Mutations in a minibinder against a phage gp6-like head-tail connector protein

The target is a phage gp6-like head-tail connector protein from Eubacteriales: MTDTELLTEVKKRIGVTGDYQDDTLMGHIQDVRDFMLDAGVSEKTLSSGQIVGAVTRGVSDLWDYGSGNGEFSPYFFQRVTQLAYKGGDGNGQL

The starting binder is a 91-residue minibinder: SLREEYEAVLEEFKIVIRAQEAEMHQLMQRLQQLQQQLAAGDQAAAAQIAQVRQQMAELVKAINAVLPPYREYKRVMERALRRENGLPPDQ

Computed backbone of the complex, before any changes:
Amino acid sequence: MTDTELLTEVKKRIGVTGDYQDDTLMGHIQDVRDFMLDAGVSEKTLSSGQIVGAVTRGVSDLWDYGSGNGEFSPYFFQRVTQLAYKGGDGNGQL
Amino acid sequence: SLREEYEAVLEEFKIVIRAQEAEMHQLMQRLQQLQQQLAAGDQAAAAQIAQVRQQMAELVKAINAVLPPYREYKRVMERALRRENGLPPDQ
Repeated sequence: MTDTELLTEVKKRIGVTGDYQDDTLMGHIQDVRDFMLDAGVSEKTLSSGQIVGAVTRGVSDLWDYGSGNGEFSPYFFQRVTQLAYKGGDGNGQL
Repeated sequence: SLREEYEAVLEEFKIVIRAQEAEMHQLMQRLQQLQQQLAAGDQAAAAQIAQVRQQMAELVKAINAVLPPYREYKRVMERALRRENGLPPDQ
């Protein structure tokens, strides 16, 4: 899934229309993906559509309706941990 | 060198983050186990569930304390490395 495709999906799910927020949201997407990589989510999983729910949660947490002062929620970390351990196993997750 | 210093500091942050994620995974496994015990009628599991959820909340707080300075450190150092190599600042 490309960054542009991911931006489109995230915007749909958090209810943002138009292009005004694109740079801000892309910055949050990169911060979320950087964390997921550092936390041990595999590159295969990161390039898949499996991350859209977790990325949307993480972006929504950081964006906090345009404030930019949000922080990651417990739900975000739990989703990342699930992706890191289940996807990293390879055999138990497709 | 600047690159060697950057890579050493990045590695220390990554070690911390990976350890925190491993702890989260262990807590999530314990929580799942305790929830199964509660569903099976073990009422003592309820207090242990509360304890695990508190530990998870403390862990979330610890991770959120590390991430903003880590992101800022990366941004600053990558800009400095681009300058050292003759590259534009935000390329």

The binder lays two helices across a mostly helical site. On the target, Phe35, Phe72 and Phe77 form an aromatic patch, with the acidic Asp31, Asp38 and Glu71 around it, and the surface continues along a helix bearing Gln78, Thr81 and Tyr85. Every structure and binding outcome described here is a computational prediction, and none has been measured. Each mutant is made from the best design so far, the incumbent, and compared with it.

R71Y, in the binder's second helix, makes predicted affinity much lower. Arg71 lies against the target's Asp31, whereas the tyrosine mutant cannot be placed on the target with confidence. A positive side chain probably suits this acidic neighbour better than a neutral ring, although no salt bridge is modelled there.

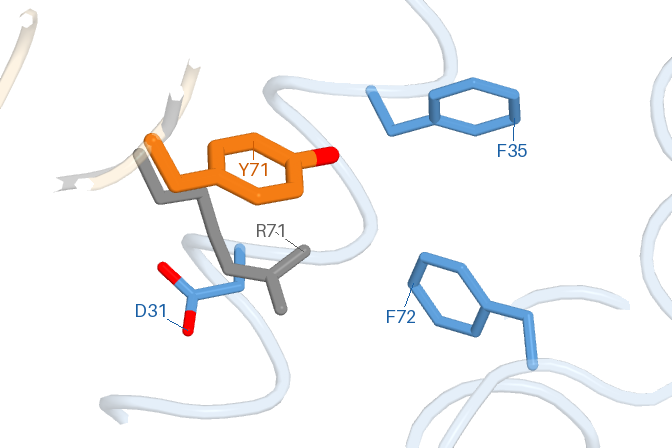
R71Y overlaid on the incumbent's pose, with the old side chain gray, the new one orange, and target residues Asp31, Phe35 and Phe72 blue. These views use one predicted model apiece and draw its polar contacts as dashes; only those that persist from model to model count as bonds in the text.

With N64F, also in the second helix, the modelled interface deteriorates severely. Asn64 touches the target's Glu71 and Phe77 and hydrogen bonds to the backbone of its Phe72. The mutant has no reliable pose. Phenylalanine might seem a good match for aromatic neighbours, but it is larger and cannot make that hydrogen bond, either of which could explain the loss.

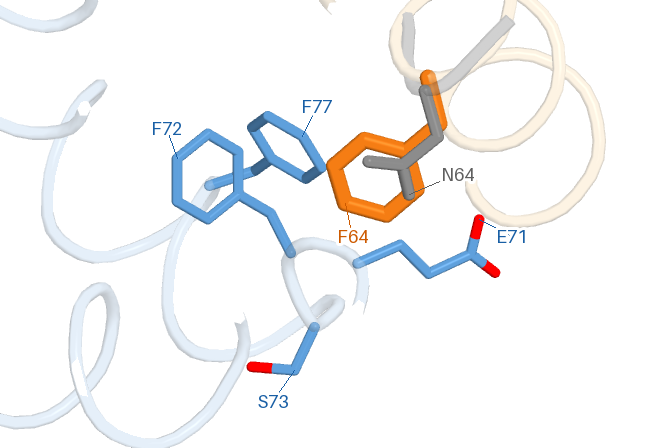
N64F overlaid on the incumbent's pose, beside target residues Glu71, Phe72, Ser73 and Phe77.

The double mutant N64Y/Y70N has far lower predicted affinity. It replaces both Asn64 and the binder's Tyr70, which hydrogen bonds to the target's Asp38, and no convincing complex emerges. The previous mutant makes position 64 a suspect, but the two effects cannot be separated.

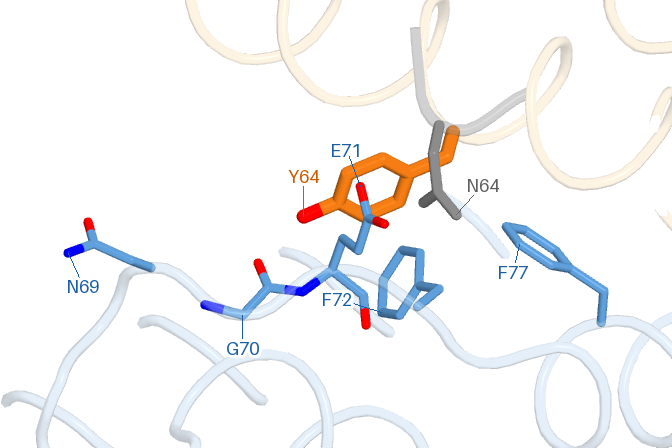
N64Y superposed on the incumbent's pose, with target residues Asn69, Gly70, Glu71, Phe72 and Phe77.

K14F, in the first helix, sharply lowers predicted affinity. Lys14 rests against the target's Asp38, and with phenylalanine the binder's placement becomes uncertain. The likely cost is exchanging a flexible, positive side chain for a hydrophobic ring next to a carboxylate.

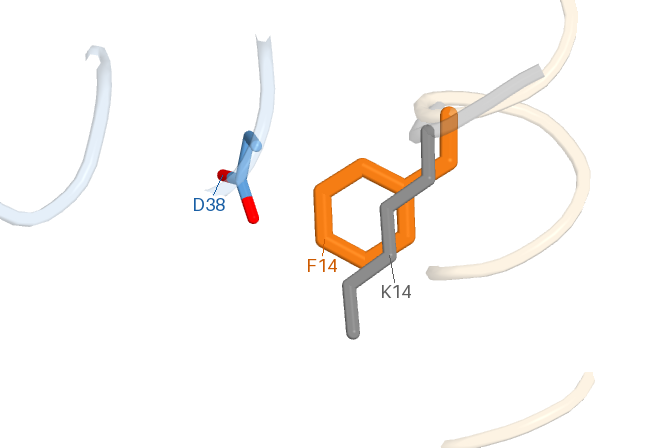
K14F overlaid on the incumbent's pose, next to the target's Asp38.

H25W leaves predicted affinity about the same. His25, in the first helix, lies on the target's Thr81 and Tyr85; tryptophan keeps both and also reaches Lys86. Elsewhere, the target's Asp38 loses its packing with the binder's Ile17 and Arg18 and its hydrogen bond from Tyr70. Gain and loss may cancel, and the mutation is not kept.

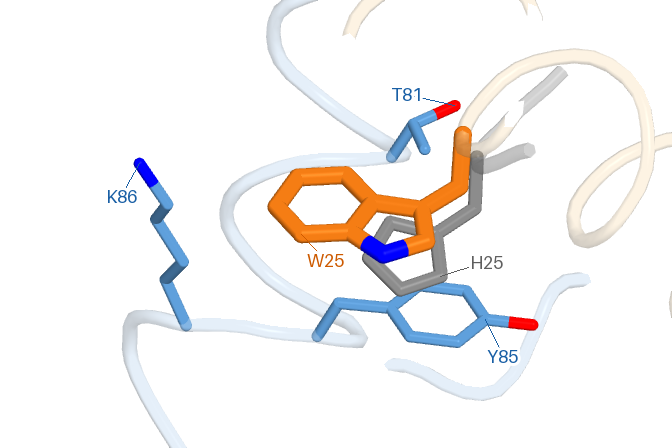
H25W with target residues Thr81, Tyr85 and Lys86.

Y70E causes a large deterioration in the modelled interface. Tyr70 both touches and hydrogen bonds to the target's Asp38, while the glutamate mutant finds no dependable pose. Charged glutamate cannot donate that bond and would put one negative charge beside another, so repulsion is a reasonable inference.

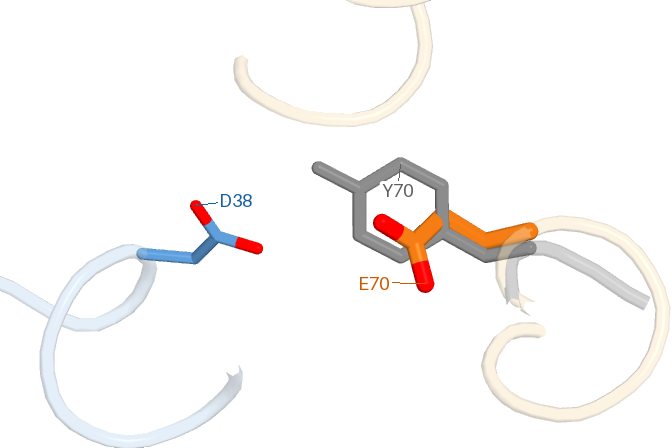
Y70E superposed on the incumbent's pose, beside the target's Asp38.

For A22F/L67G, predicted affinity is much lower. Ala22, in the first helix, only grazes the target's Tyr85, but Leu67, in the second, sits against Phe35, Phe72 and Phe77 of the aromatic patch. How the mutant would dock is unresolved. Glycine removes that hydrophobic side chain and tends to destabilize helices, making it the more obvious suspect, though A22F may contribute. The starting design remains the incumbent.

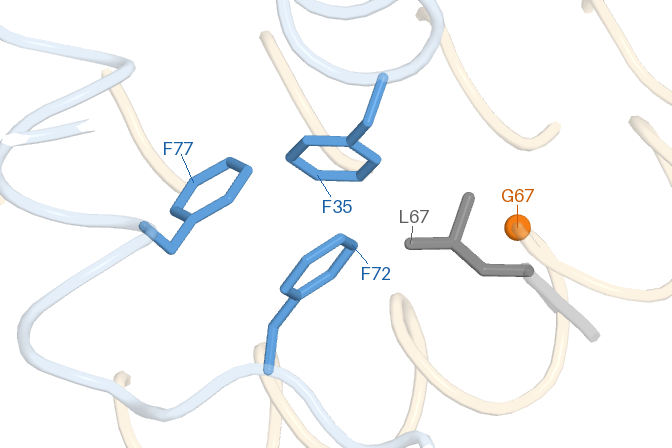
L67G with target residues Phe35, Phe72 and Phe77.

With M56Y, the modelled interface improves. Met56, in the second helix, simply leans on the target's Gln78. Tyrosine keeps that contact, adds a hydrogen bond to the Gln78 backbone and reaches Leu94 at the target's C terminus. A ring tipped with a hydroxyl seems to suit a spot offering both nonpolar surface and an accessible backbone.

Other contacts shift too. The binder's Glu21 now packs against target Thr81, while its Met24 moves from Thr81 to Phe77. Binder Met28 loses target Gln82, and binder Leu67 loses target Phe77. M56Y becomes the incumbent.

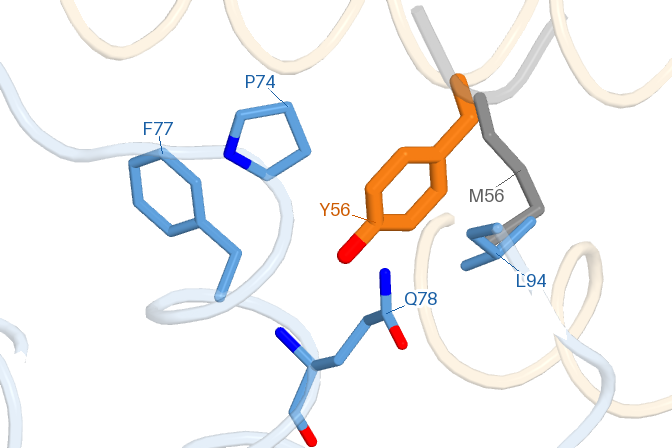
M56Y with target residues Pro74, Phe77, Gln78 and Leu94.

Adding K14R/N64Q makes predicted affinity far lower. Lys14 had met the target's Asp38 and Asn64 its Phe72 backbone, and the mutant gives no trustworthy arrangement to compare. Both mutations look conservative, one retaining the charge and the other the amide. Glutamine's extra methylene may put the amide out of register with the backbone, but an effect of the arginine cannot be excluded.

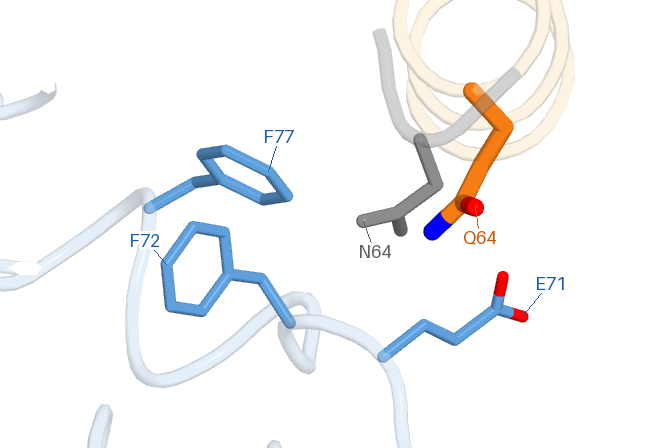
N64Q overlaid on the incumbent's pose, with target residues Glu71, Phe72 and Phe77.

Under N64I, the modelled interface deteriorates drastically. Where asparagine fitted against the target's Glu71, Phe72 and Phe77, isoleucine leaves the binder without a well-defined position. It is close to asparagine in size, which suggests that losing the hydrogen bond matters apart from any added bulk, although its branched shape could also interfere.

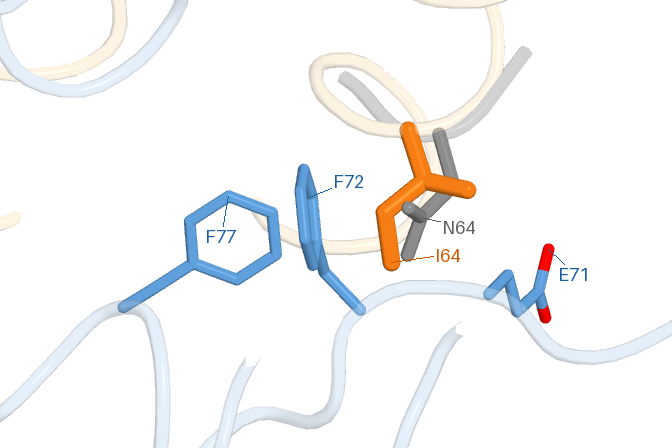
N64I superposed on the incumbent's pose, beside target residues Glu71, Phe72 and Phe77.

I63M gives higher predicted affinity. In the incumbent, Ile63 of the second helix touches only the target's Phe77. Methionine spans both Phe35 and Phe77, recovering a contact present in the starting design, and the binder's Tyr70 regains packing against target Asp38. A longer, flexible side chain probably follows the aromatic surface more easily. I63M is carried forward with M56Y.

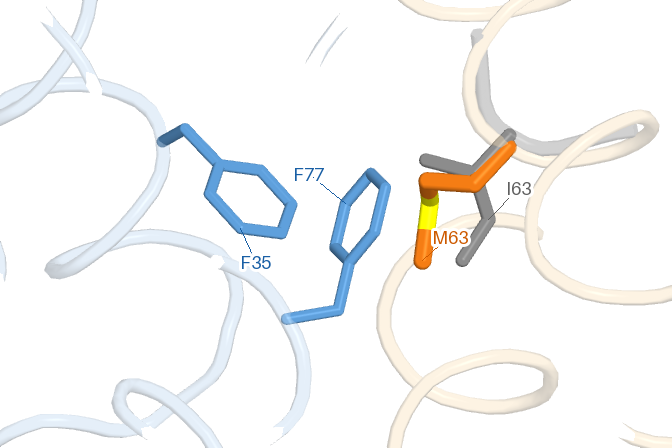
I63M with target residues Phe35 and Phe77.

The pair P68R/Y70Q improves the modelled interface. Pro68 had no consistent contact with the target, whereas Arg68 hydrogen bonds to the backbone of Asn69 and Gly70 in a target loop and forms a salt bridge with its Glu71. Gln70 gives up tyrosine's packing but keeps the hydrogen bond to target Asp38. The binder's Glu21 also picks up target Tyr85, and its Arg71 picks up target Leu62.

The new loop contacts are an attractive explanation, and removing a proline may help the second helix, but neither mutation is tested alone. Position 70 can evidently do without a ring in this setting. Both mutations join the incumbent.

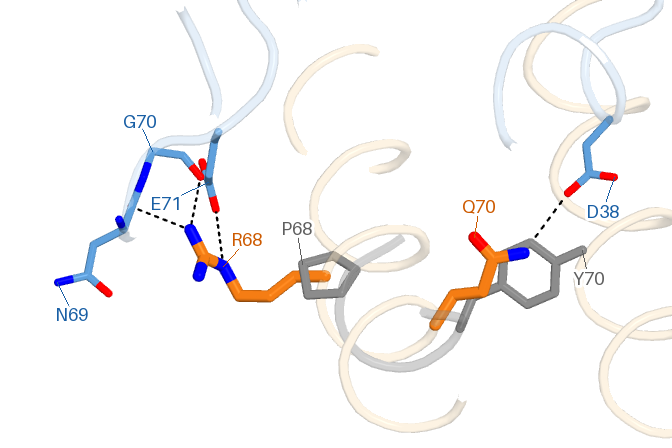
P68R/Y70Q with target residues Asp38, Asn69, Gly70 and Glu71.

After E21V, in the first helix, predicted affinity is essentially unchanged. Glu21 touches the target's Ala39, Thr81 and Tyr85 and hydrogen bonds to Thr81. Valine loses that bond and Tyr85 but adds Phe35, and the binder's Met24 regains Thr81. Further off, binder Leu31 leaves target Leu94, and binder Arg53 and Tyr56 lose hydrogen bonds to the target backbone at Gln93 and Gln78. New hydrophobic packing may offset these losses, and the incumbent stays.

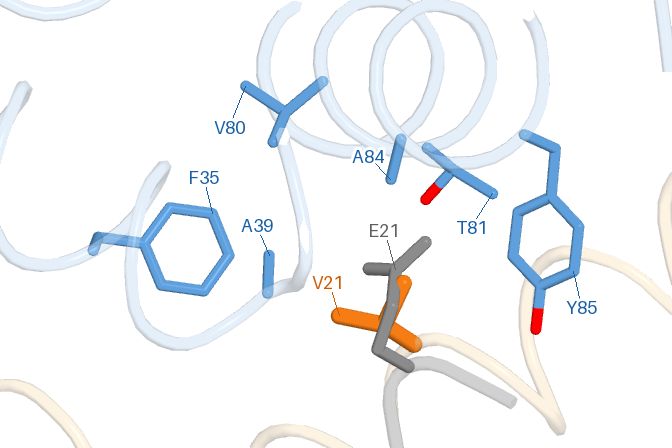
E21V with target residues Phe35, Ala39, Val80, Thr81, Ala84 and Tyr85.

H25I lowers predicted affinity. Isoleucine touches the target's Thr81 and Tyr85 just as histidine does, so its own contacts do not explain the result. Nearby, binder Arg18 loses target Ala39, and binder Glu21 loses target Tyr85. Against that, binder Gln29 gains Tyr85 and Tyr56 gains a hydrogen bond to the target's Pro74 backbone. Since tryptophan was tolerated, a flat ring may fit here better than a branched aliphatic group.

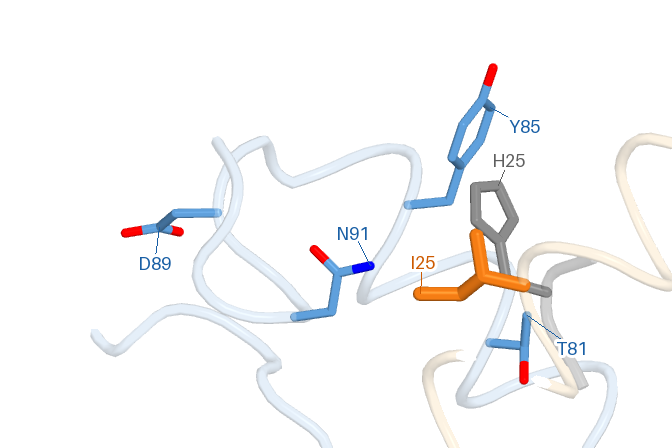
H25I with target residues Thr81, Tyr85, Asp89 and Asn91.

With N64R, predicted affinity is very much lower. The incumbent's Asn64 nestles against the target's Glu71, Phe72 and Phe77 and holds its backbone hydrogen bond, while the arginine mutant cannot be reliably docked. Arginine can donate hydrogen bonds and complements Glu71 in charge, so polarity alone appears insufficient. Asparagine's length and geometry probably matter as well.

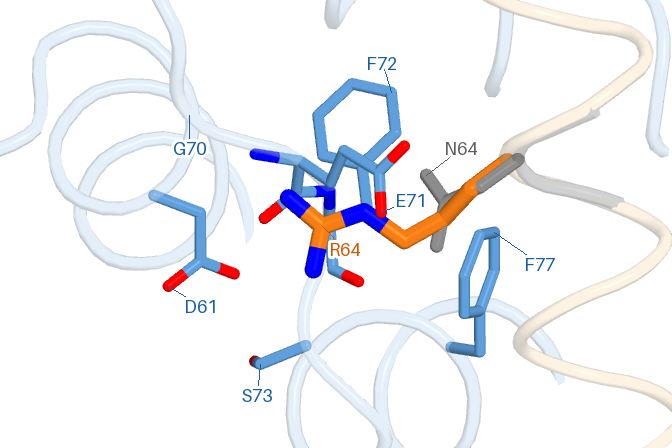
N64R overlaid on the incumbent's pose, with target residues Asp61, Gly70, Glu71, Phe72, Ser73 and Phe77.

R71W makes the modelled interface deteriorate. Tryptophan retains arginine's contacts with the target's Asp31 and Leu62 and adds Phe72, while binder Ile17 gains target Ala39, so lost packing is not the explanation. As with tyrosine here, the cost may be removing a positive charge near Asp31. This penalty is milder, but the two mutations were made in different incumbents.

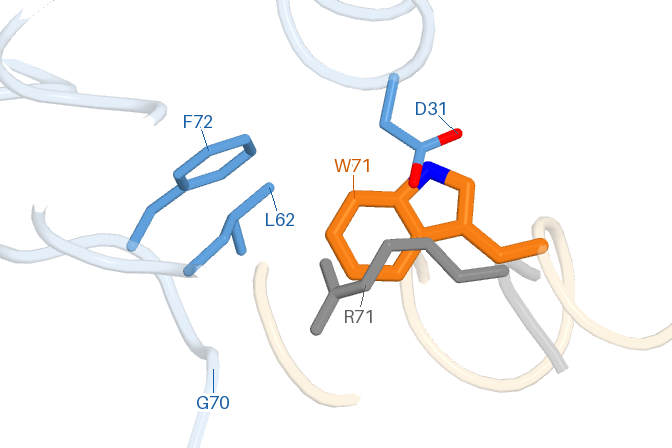
R71W with target residues Asp31, Leu62, Gly70 and Phe72.

The best design overall is M56Y/I63M/P68R/Y70Q, with much higher predicted affinity than the start: SLREEYEAVLEEFKIVIRAQEAEMHQLMQRLQQLQQQLAAGDQAAAAQIAQVRQQYAELVKAMNAVLRPQREYKRVMERALRRENGLPPDQ

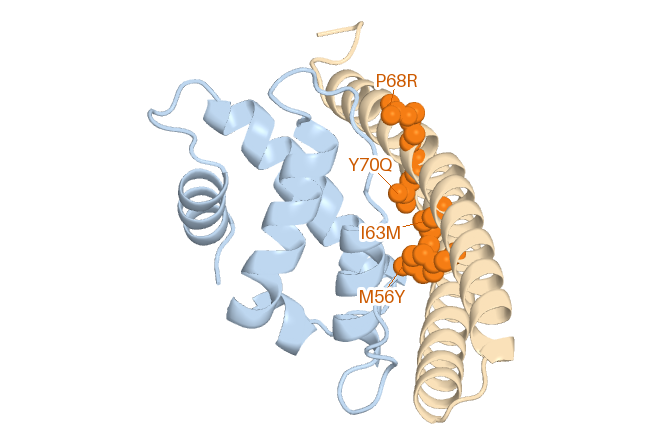
The whole final complex, with the target pale blue, the binder pale orange and the side chains that differ from the start as orange spheres.

The predictions favor a binder that covers the target's Phe35, Phe72 and Phe77 with hydrophobic side chains: methionine at 63 and leucine at 67, supported by Ile17, Met24 and Val60. Beside these they favor asparagine at 64, hydrogen bonded to the target's Phe72 backbone. Every mutant that replaces it has far lower predicted affinity. Tyrosine is preferred to methionine at binder position 56, where it combines packing with another backbone hydrogen bond.

Around the target's acidic rim, the favored binder has lysine at 14, arginine at 71, and a neutral hydrogen bond donor at 70, with Arg68 and Gln70 supported as a pair. Binder position 21 accepts glutamate or valine, and position 25 accepts histidine or tryptophan better than isoleucine. The predictions argue against an acid facing the target's Asp38, against aromatic rings in place of the binder's Lys14 or Arg71, and, less certainly, against glycine at 67 over the aromatic patch.